A minibinder for the DUF2442 domain-containing protein from Actinomycetes

The starting design was a helical minibinder of 76 residues that laid its second helix across the strands of its target, the DUF2442 domain-containing protein from Actinomycetes.

Target sequence: MVTVEVWDPSYRRSEVHLSELPDVYRSIPSDASLGLTLDDGEDDCVIVTVEPEFSTVTALHYRTFYNLQLVDDPEQVEIMVAGEEIHWPRGCILPRETGIQVLLEAADRDRMWSKHTWVEQ

Starting binder sequence: SVIFLLDEFEKIIKNLQDDKNARFQVKLYIYRLLSKMNTKEEGIKLLESFIEIAKKVGLEDAKEVVEGALSLVKAN

Predicted complex (target, then binder):
């Protein structure tokens, strides 16, 4: 059974079966800061961050990181993710619900790739 | 295979010396690594070694992130 690892900025961790993820998604508080990782092997994983006002999606595929891009806007902006300031392309800052929805899709990885626009980090 | 993990960490942080997202990258690496440890004590020992590596490389952002992680893991 496929599991998703849920983590927070304090390094507390739990596992959620993919079948439970819709309920977990519904339960995420509006002020949460969480990371969710679907790691299915050596070179592939999907990493979602959920912050109070946005989410991000990063997929690792054969040693290369790709960001899910909602719009073609490469301007780097400063955002807070997991308690750290990072520089991120504005077009890769997603609605909160997009990140978790993509994580649900990640179980069918080919579908996830084909459904969205991805840019190399 | 602790020696392998220490070598990998050193390579990672050397590559981060001019990266504006270095703190986040170190944090993400630590998170993934701790998820693979069997015990809390194993993780603590590894983080202590990572602090020494960060000092050796001289990347203050990495050292600070590892120190913070160690403190949080001990408190949990």
């Amino acid at each position: 059974m496929v599991t998703v690892e849920v983590w927070d900025p304090s390094y507390r961790r739990s596992e959620v079966h993919l079948s439970e993820l819709p309920d977990v998604y519904r339960s995420i508080p509006s002020d949460a800061s969480l990371g969710l990782t679907l790691d299915d092997g050596e070179d592939d994983c999907v990493i979602v961050t959920v912050e109070p006002e946005f989410s991000t999606v990063t997929a690792l595929h054969y040693r290369t990181f790709y960001n899910l891009q909602l719009v073609d806007d490469p301007e780097q902006v400063e955002i807070m993710v997991a308690g750290e300031e990072i520089h991120w392309p504005r077009g890769c800052i997603l609605p909160r619900e997009t990140g978790i929805q993509v994580l649900l899709e990640a179980a069918d990885r080919d579908r996830m790739w084909s459904k969205h626009t991805w840019v190399e980090q | 295979s602790v020696i392998f993990l220490l070598d990998e960490f050193e390579k990672i942080i050397k590559n981060l010396q001019d990266d504006k997202n270095a703190r986040f990258q170190v944090k993400l690496y630590i998170y993934r690594l701790l998820s693979k440890m069997n015990t809390k004590e194993e993780g603590i020992k590894l983080l202590e070694s990572f602090i020494e590596i960060a000092k050796k490389v001289g990347l203050e952002d990495a050292k600070e992130v590892v120190e913070g992680a160690l403190s949080l893991v001990k408190a949990n």

Along helix 2 of the binder, F24 rested on the target's V81 and I86, L28 on its W7, and Y31 on its E5, W7, Y11 and R13. Salt bridges flanked these contacts, joining binder R23 and K27 to target E84, and binder R32 to target D39. In the preceding loop, binder K20 and N21 met target H87, while helix 4 and the end of the chain lay against target S10, Y11 and R12. All structures here were predicted and all changes in binding were judged by a computational model, not measured.

The first variant carried A69L in helix 4, and by the model it was less likely to bind than the start, which served as the working design. The alanine had sat against the ring of target Y11. With leucine, the binder could not be placed reliably, so the cause had to be inferred: a space that suited a methyl group probably had little room for a larger, branched side chain.

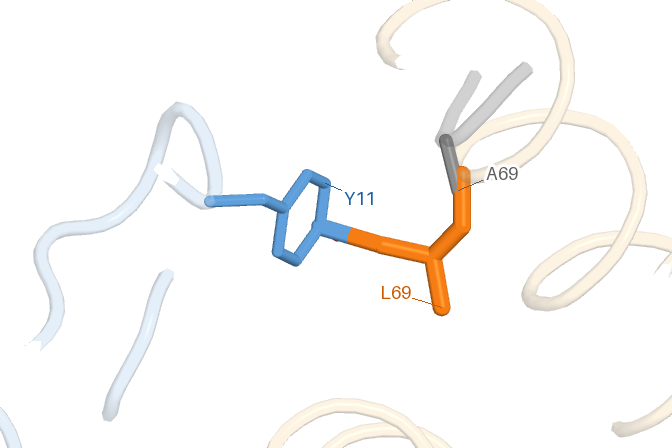
Binder mutation A69L beside target Y11, with the old side chain in gray, the new one in orange and the target in blue. These views use one predicted model apiece and draw its polar contacts as dashes; the text counts only contacts that most of the models share.

F24E, in helix 2, made predicted binding far less likely. Phenylalanine had covered the nonpolar side chains of target V81 and I86, and the glutamate variant gave no dependable picture of the complex. Burying a carboxylate on such a patch would strip away its water without supplying a partner, a plausible source of the loss.

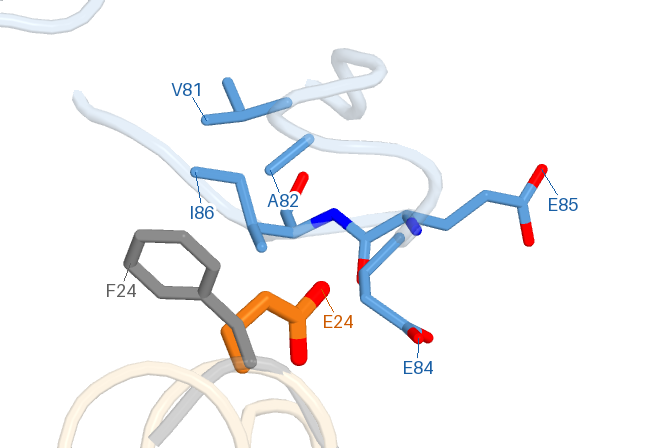
Binder F24E, laid onto the earlier design's pose, near target V81, E84 and I86.

A variant combining L34Y in helix 2 with L72E in helix 4 was less likely to bind, according to the model. Binder L34 had hydrogen-bonded through its backbone to target R13, and binder L72 had leaned on target S10 and Y11. The new arrangement was too uncertain to read. Added bulk at 34 or a charge replacing a nonpolar contact at 72 could each have been responsible.

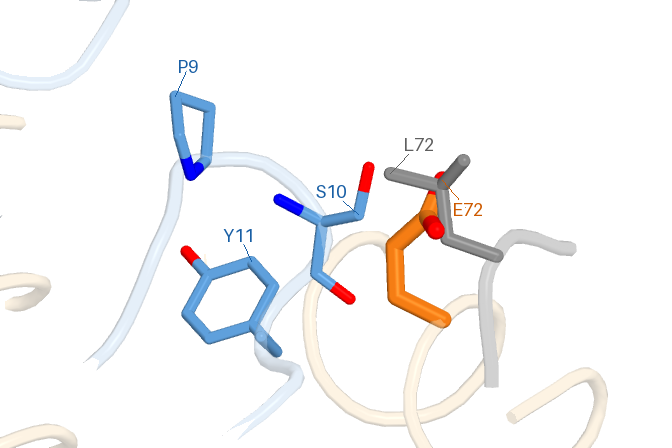
Binder L72E with target P9, S10 and Y11.

With N76Q, at the binder's last residue, the computed likelihood of binding stayed about the same. Glutamine preserved the hydrogen bond to the backbone of target S10, and lay against target R12 where asparagine had hydrogen-bonded to it. The chain end seemed to accept either amide. The mutation was not kept, and the start remained the working design.

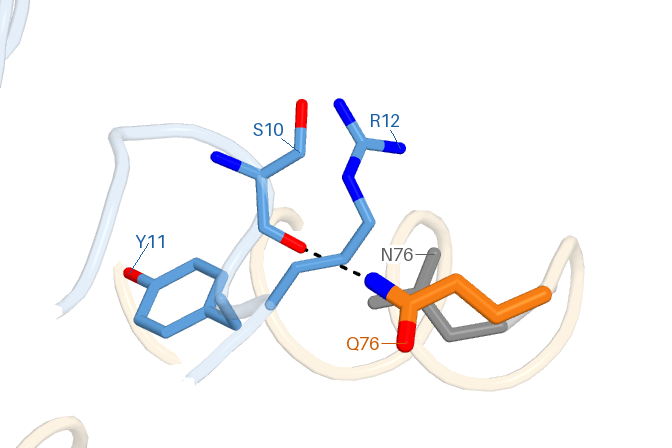
Binder N76Q alongside target S10, Y11 and R12.

K11D reversed a charge in helix 1, and the model found the variant far more likely to bind. Lysine had made no lasting contact with the target, whereas aspartate formed a salt bridge with R63 in a target loop. The binder shifted and more of helix 1 joined in: its D7 also paired with target R63, its E8 lay against that arginine, and its F4 reached target E42. Replacing a positive charge with a negative one probably let this acidic face of the helix settle around the arginine. This variant became the working design.

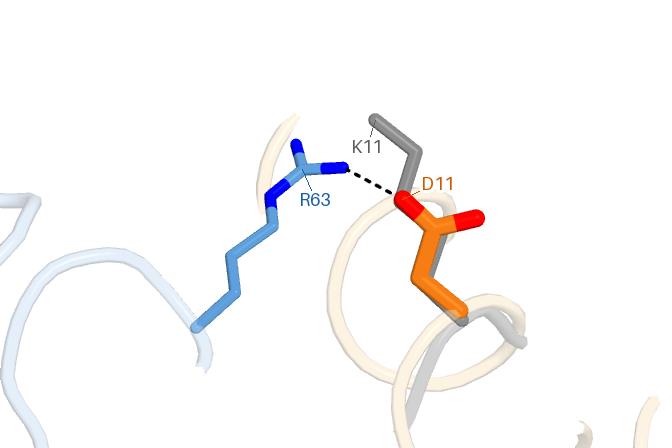
Binder K11D and target R63, with the old binder laid onto the new pose.

On that background, N21Y in the loop and K27I in helix 2 together lowered the modelled likelihood of binding. Tyrosine kept the contact with target W88 and added P89 and Q121, but gave up the asparagine's hydrogen bond to the backbone of target H87. Isoleucine still touched target E84 but could not form the lysine's salt bridge. Binder K36 and N76 lost contacts too. The extra packing apparently did not repay the polar interactions, though neither mutation was tested alone.

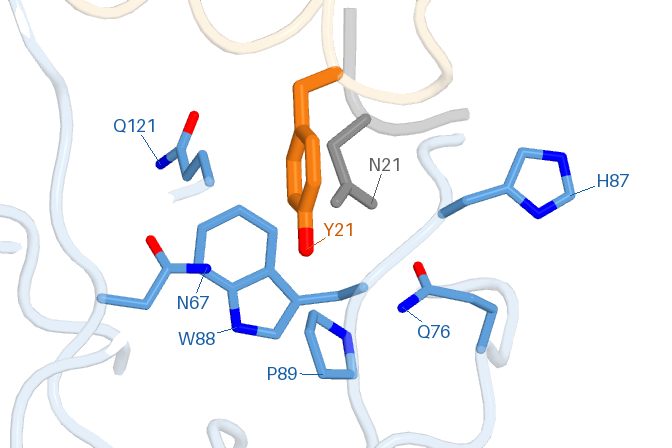
Binder N21Y among target H87, W88, P89 and Q121.

Replacing two arginines of helix 2, through R23Q and R32W, left the design far less likely to bind in the model. The salt bridges to target E84 and D39, respectively, both disappeared. Glutamine found no regular partner, and tryptophan lay against target T37, D43, D44 and C45. Removing two positive charges that faced acidic parts of the target may have been costly, as may fitting in a large indole ring.

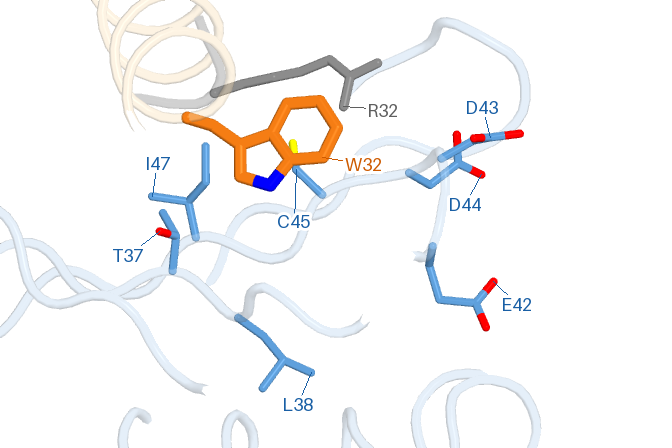
Binder R32W near target T37, D43, D44 and C45.

F24W enlarged an aromatic side chain in helix 2, and the prediction was that binding became far less likely. In the working design, phenylalanine sat among target T49, V81, I86 and W88. Tryptophan retained the first three but touched target A82 in place of W88, and farther along the helix, binder Y31 and S35 lost hold of target T37. Being hydrophobic and aromatic was seemingly not enough, and the larger ring may have disturbed how the helix was seated.

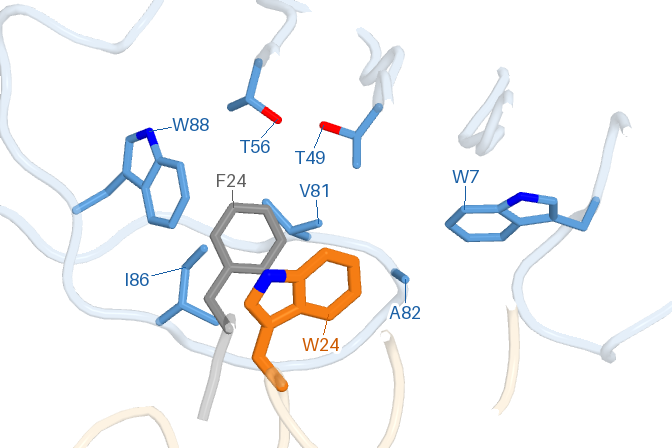
Binder F24W with target T49, V81, A82, I86 and W88.

The model rated the helix 2 pair R23W and S35D as far less likely to bind. Tryptophan lost the salt bridge to target E84 and made no stable contact in return. Aspartate exchanged the serine's hydrogen bond to target T37 for a salt bridge with target R13, but also came close to the negative charge of target E5. The binder moved, gaining hydrogen bonds from its N15 while bringing its E8 near target D43 and shedding packing at its L28, I30 and Y31. Repulsion and lost contacts presumably outweighed the new bonds.

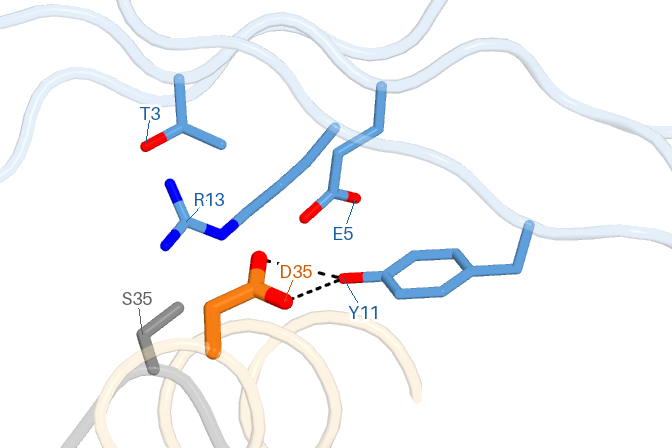
Binder S35D near target E5 and R13, with the old binder laid onto the new pose.

F24T put a small polar residue into helix 2 and was, by the model, far less likely to bind. Threonine still reached target I86 and W88, but no longer T49 or V81, and binder N21 lost its hydrogen bond to target H87. The short side chain probably left much of the hydrophobic hollow empty. Threonine also tends to sit less comfortably in a helix.

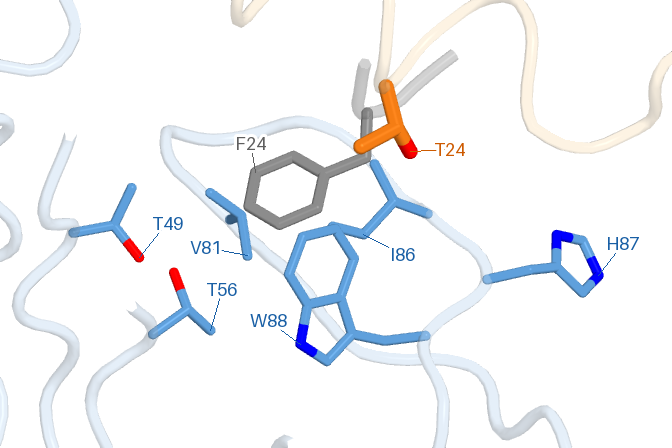
Binder F24T among target T49, V81, I86 and W88.

When F24S was combined with S35L, both in helix 2, the predicted chance of binding fell sharply. The mutations removed the ring that had filled the hollow by target V81 and I86, and the hydroxyl available to bond with target T37. No trustworthy complex emerged. The other variants at position 24 suggested that losing phenylalanine could have sufficed, but the effect of the leucine remained unknown.

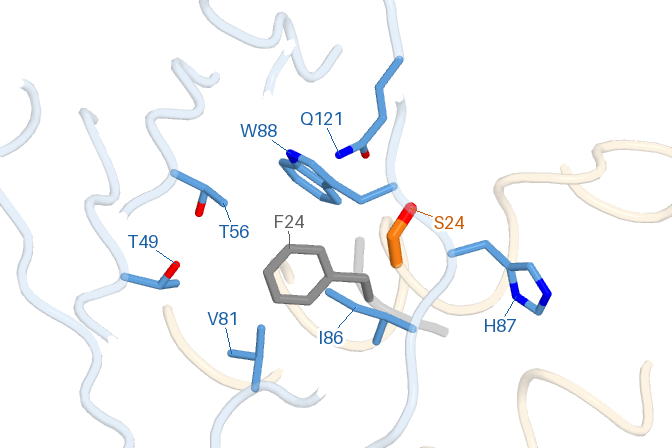
Binder F24S with target T49, V81, I86 and W88.

K27V and Y31V introduced two valines into helix 2, giving a variant the model considered less likely to bind. At binder position 27, the salt bridge to target E84 gave way to glancing contact with target Y11 and E84. At 31, valine still met target W7 and Y11 but fell short of G35 and T37, which the tyrosine had reached. Lost charge and shorter reach were both reasonable explanations, and this variant could not separate them.

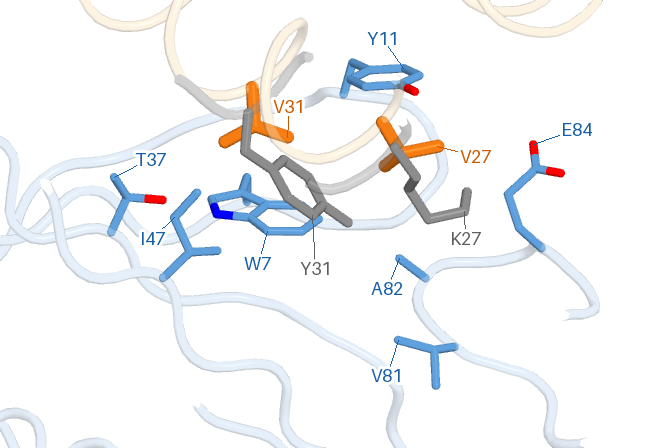
Binder Y31V and K27V with target W7, Y11, T37 and E84.

D11Q, in helix 1, made binding less likely by the model's estimate. Aspartate had formed a salt bridge with target R63, which the neutral glutamine only brushed. Since both lysine and glutamine fared worse here than aspartate, the benefit appeared to depend on supplying a negative charge, beyond merely removing a positive one.

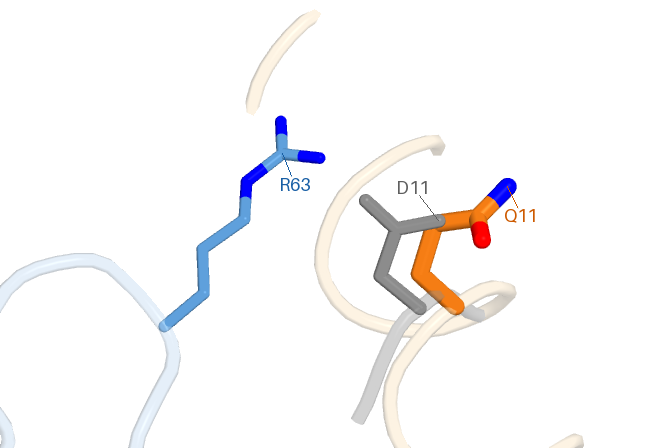
Binder D11Q beside target R63.

The variant with E8W, one turn away in helix 1, was predicted to be far less likely to bind. Like the glutamate, tryptophan lay against target R63, and it also reached target L60. However, binder D7 lost its salt bridge to that arginine, and binder Q25 and L28 came away from target F65 and T58, respectively. The bulky ring may have crowded its neighbors while also weakening the negative charge around the arginine.

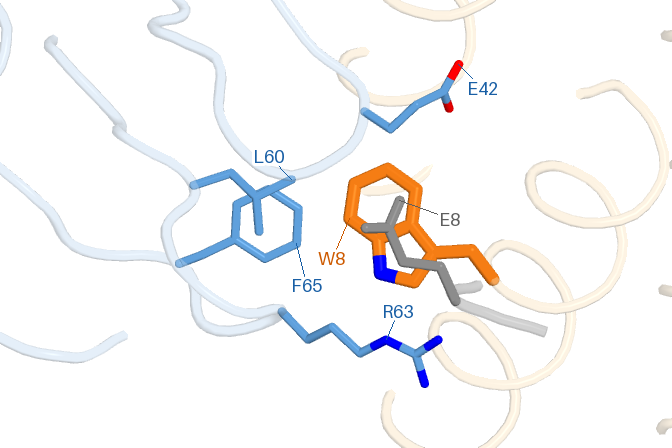
Binder E8W near target L60, R63 and F65.

Q25Y, in helix 2, left the design far more likely to bind, by the model. Glutamine had touched target F65 and Q121. Tyrosine held on to both, added packing against target W88 and formed a hydrogen bond to target N67, although binder K36 lost its contact with target D39. The site seemed well matched to tyrosine, offering aromatic neighbors for its ring and a polar partner for its hydroxyl. Q25Y joined K11D in the working design.

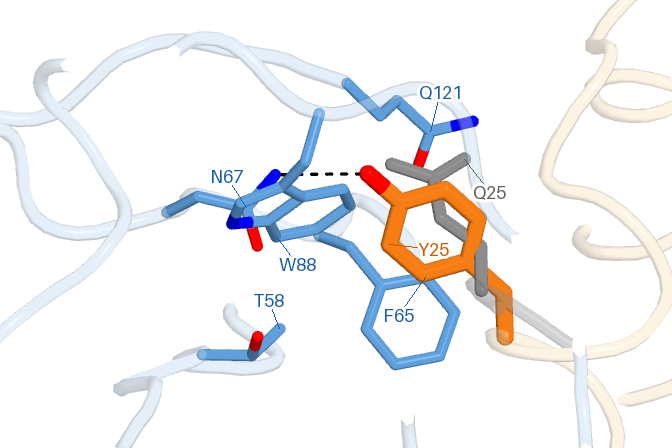
Binder Q25Y among target F65, N67, W88 and Q121.

R32K and L33A, made together in helix 2, raised the modelled likelihood of binding over that working design. Arginine had made a salt bridge with target D39, bonded to the backbone of target E42 and touched target C45 and L60. Lysine kept only the C45 contact and bonded to the backbone of target D43. Neither residue at binder position 33 engaged the target consistently. Elsewhere, binder I12 gained packing against target F65 and binder N76 a hydrogen bond to the backbone of target Y11, while binder Y31 and L34 lost some packing. These exchanges did not clearly explain the gain, and neither mutation could be credited alone. Both were kept.

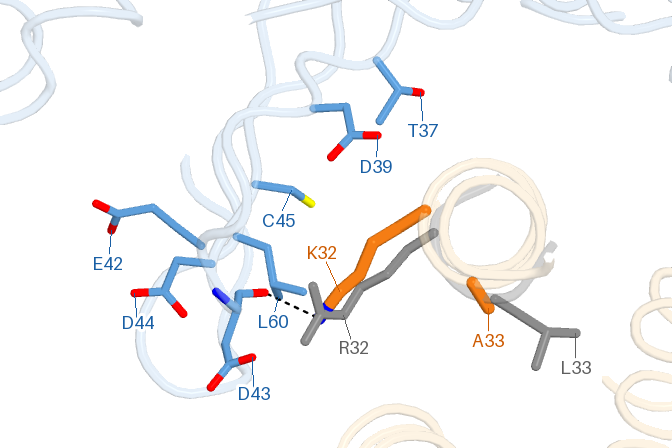
Binder R32K and L33A with target D39, E42, D43, C45 and L60.

The best design overall thus carried K11D, Q25Y, R32K and L33A. By the model it was far more likely to bind than the start, and its interface was predicted with confidence.

Final binder sequence: SVIFLLDEFEDIIKNLQDDKNARFYVKLYIYKALSKMNTKEEGIKLLESFIEIAKKVGLEDAKEVVEGALSLVKAN

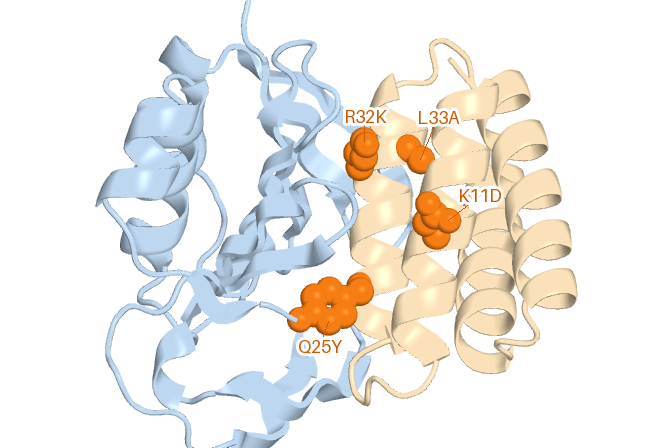
The whole final complex, with the target in pale blue, the binder in pale orange and the side chains that differ from the start as orange spheres.

Taken together, the predictions favored a binder whose helix 2 presented well-fitted aromatic side chains to the target's strands. Binder position 24 did best with phenylalanine against target T49, V81, I86 and W88, since larger, smaller and charged replacements all fared far worse. Position 25 favored tyrosine, reaching target F65, W88 and N67. On helix 1, the preference was for an acidic face toward target R63, with aspartate at 11 accompanied by binder D7 and E8.

Paired mutations gave less certain support for keeping the binder's positive R23 and K27 beside target E84, its N21 bonded to target H87, its Y31 over target W7 and Y11, and its nonpolar L72, and for using lysine at 32 with alanine at 33. The predictions argued against extra bulk at binder positions 8 and 69 and, more tentatively, against tryptophan at 32 or an acid at 35 near target E5. In general, they favored a new aromatic ring where it extended the contacts already in place, and disfavored one that came at the cost of the surrounding salt bridges and hydrogen bonds.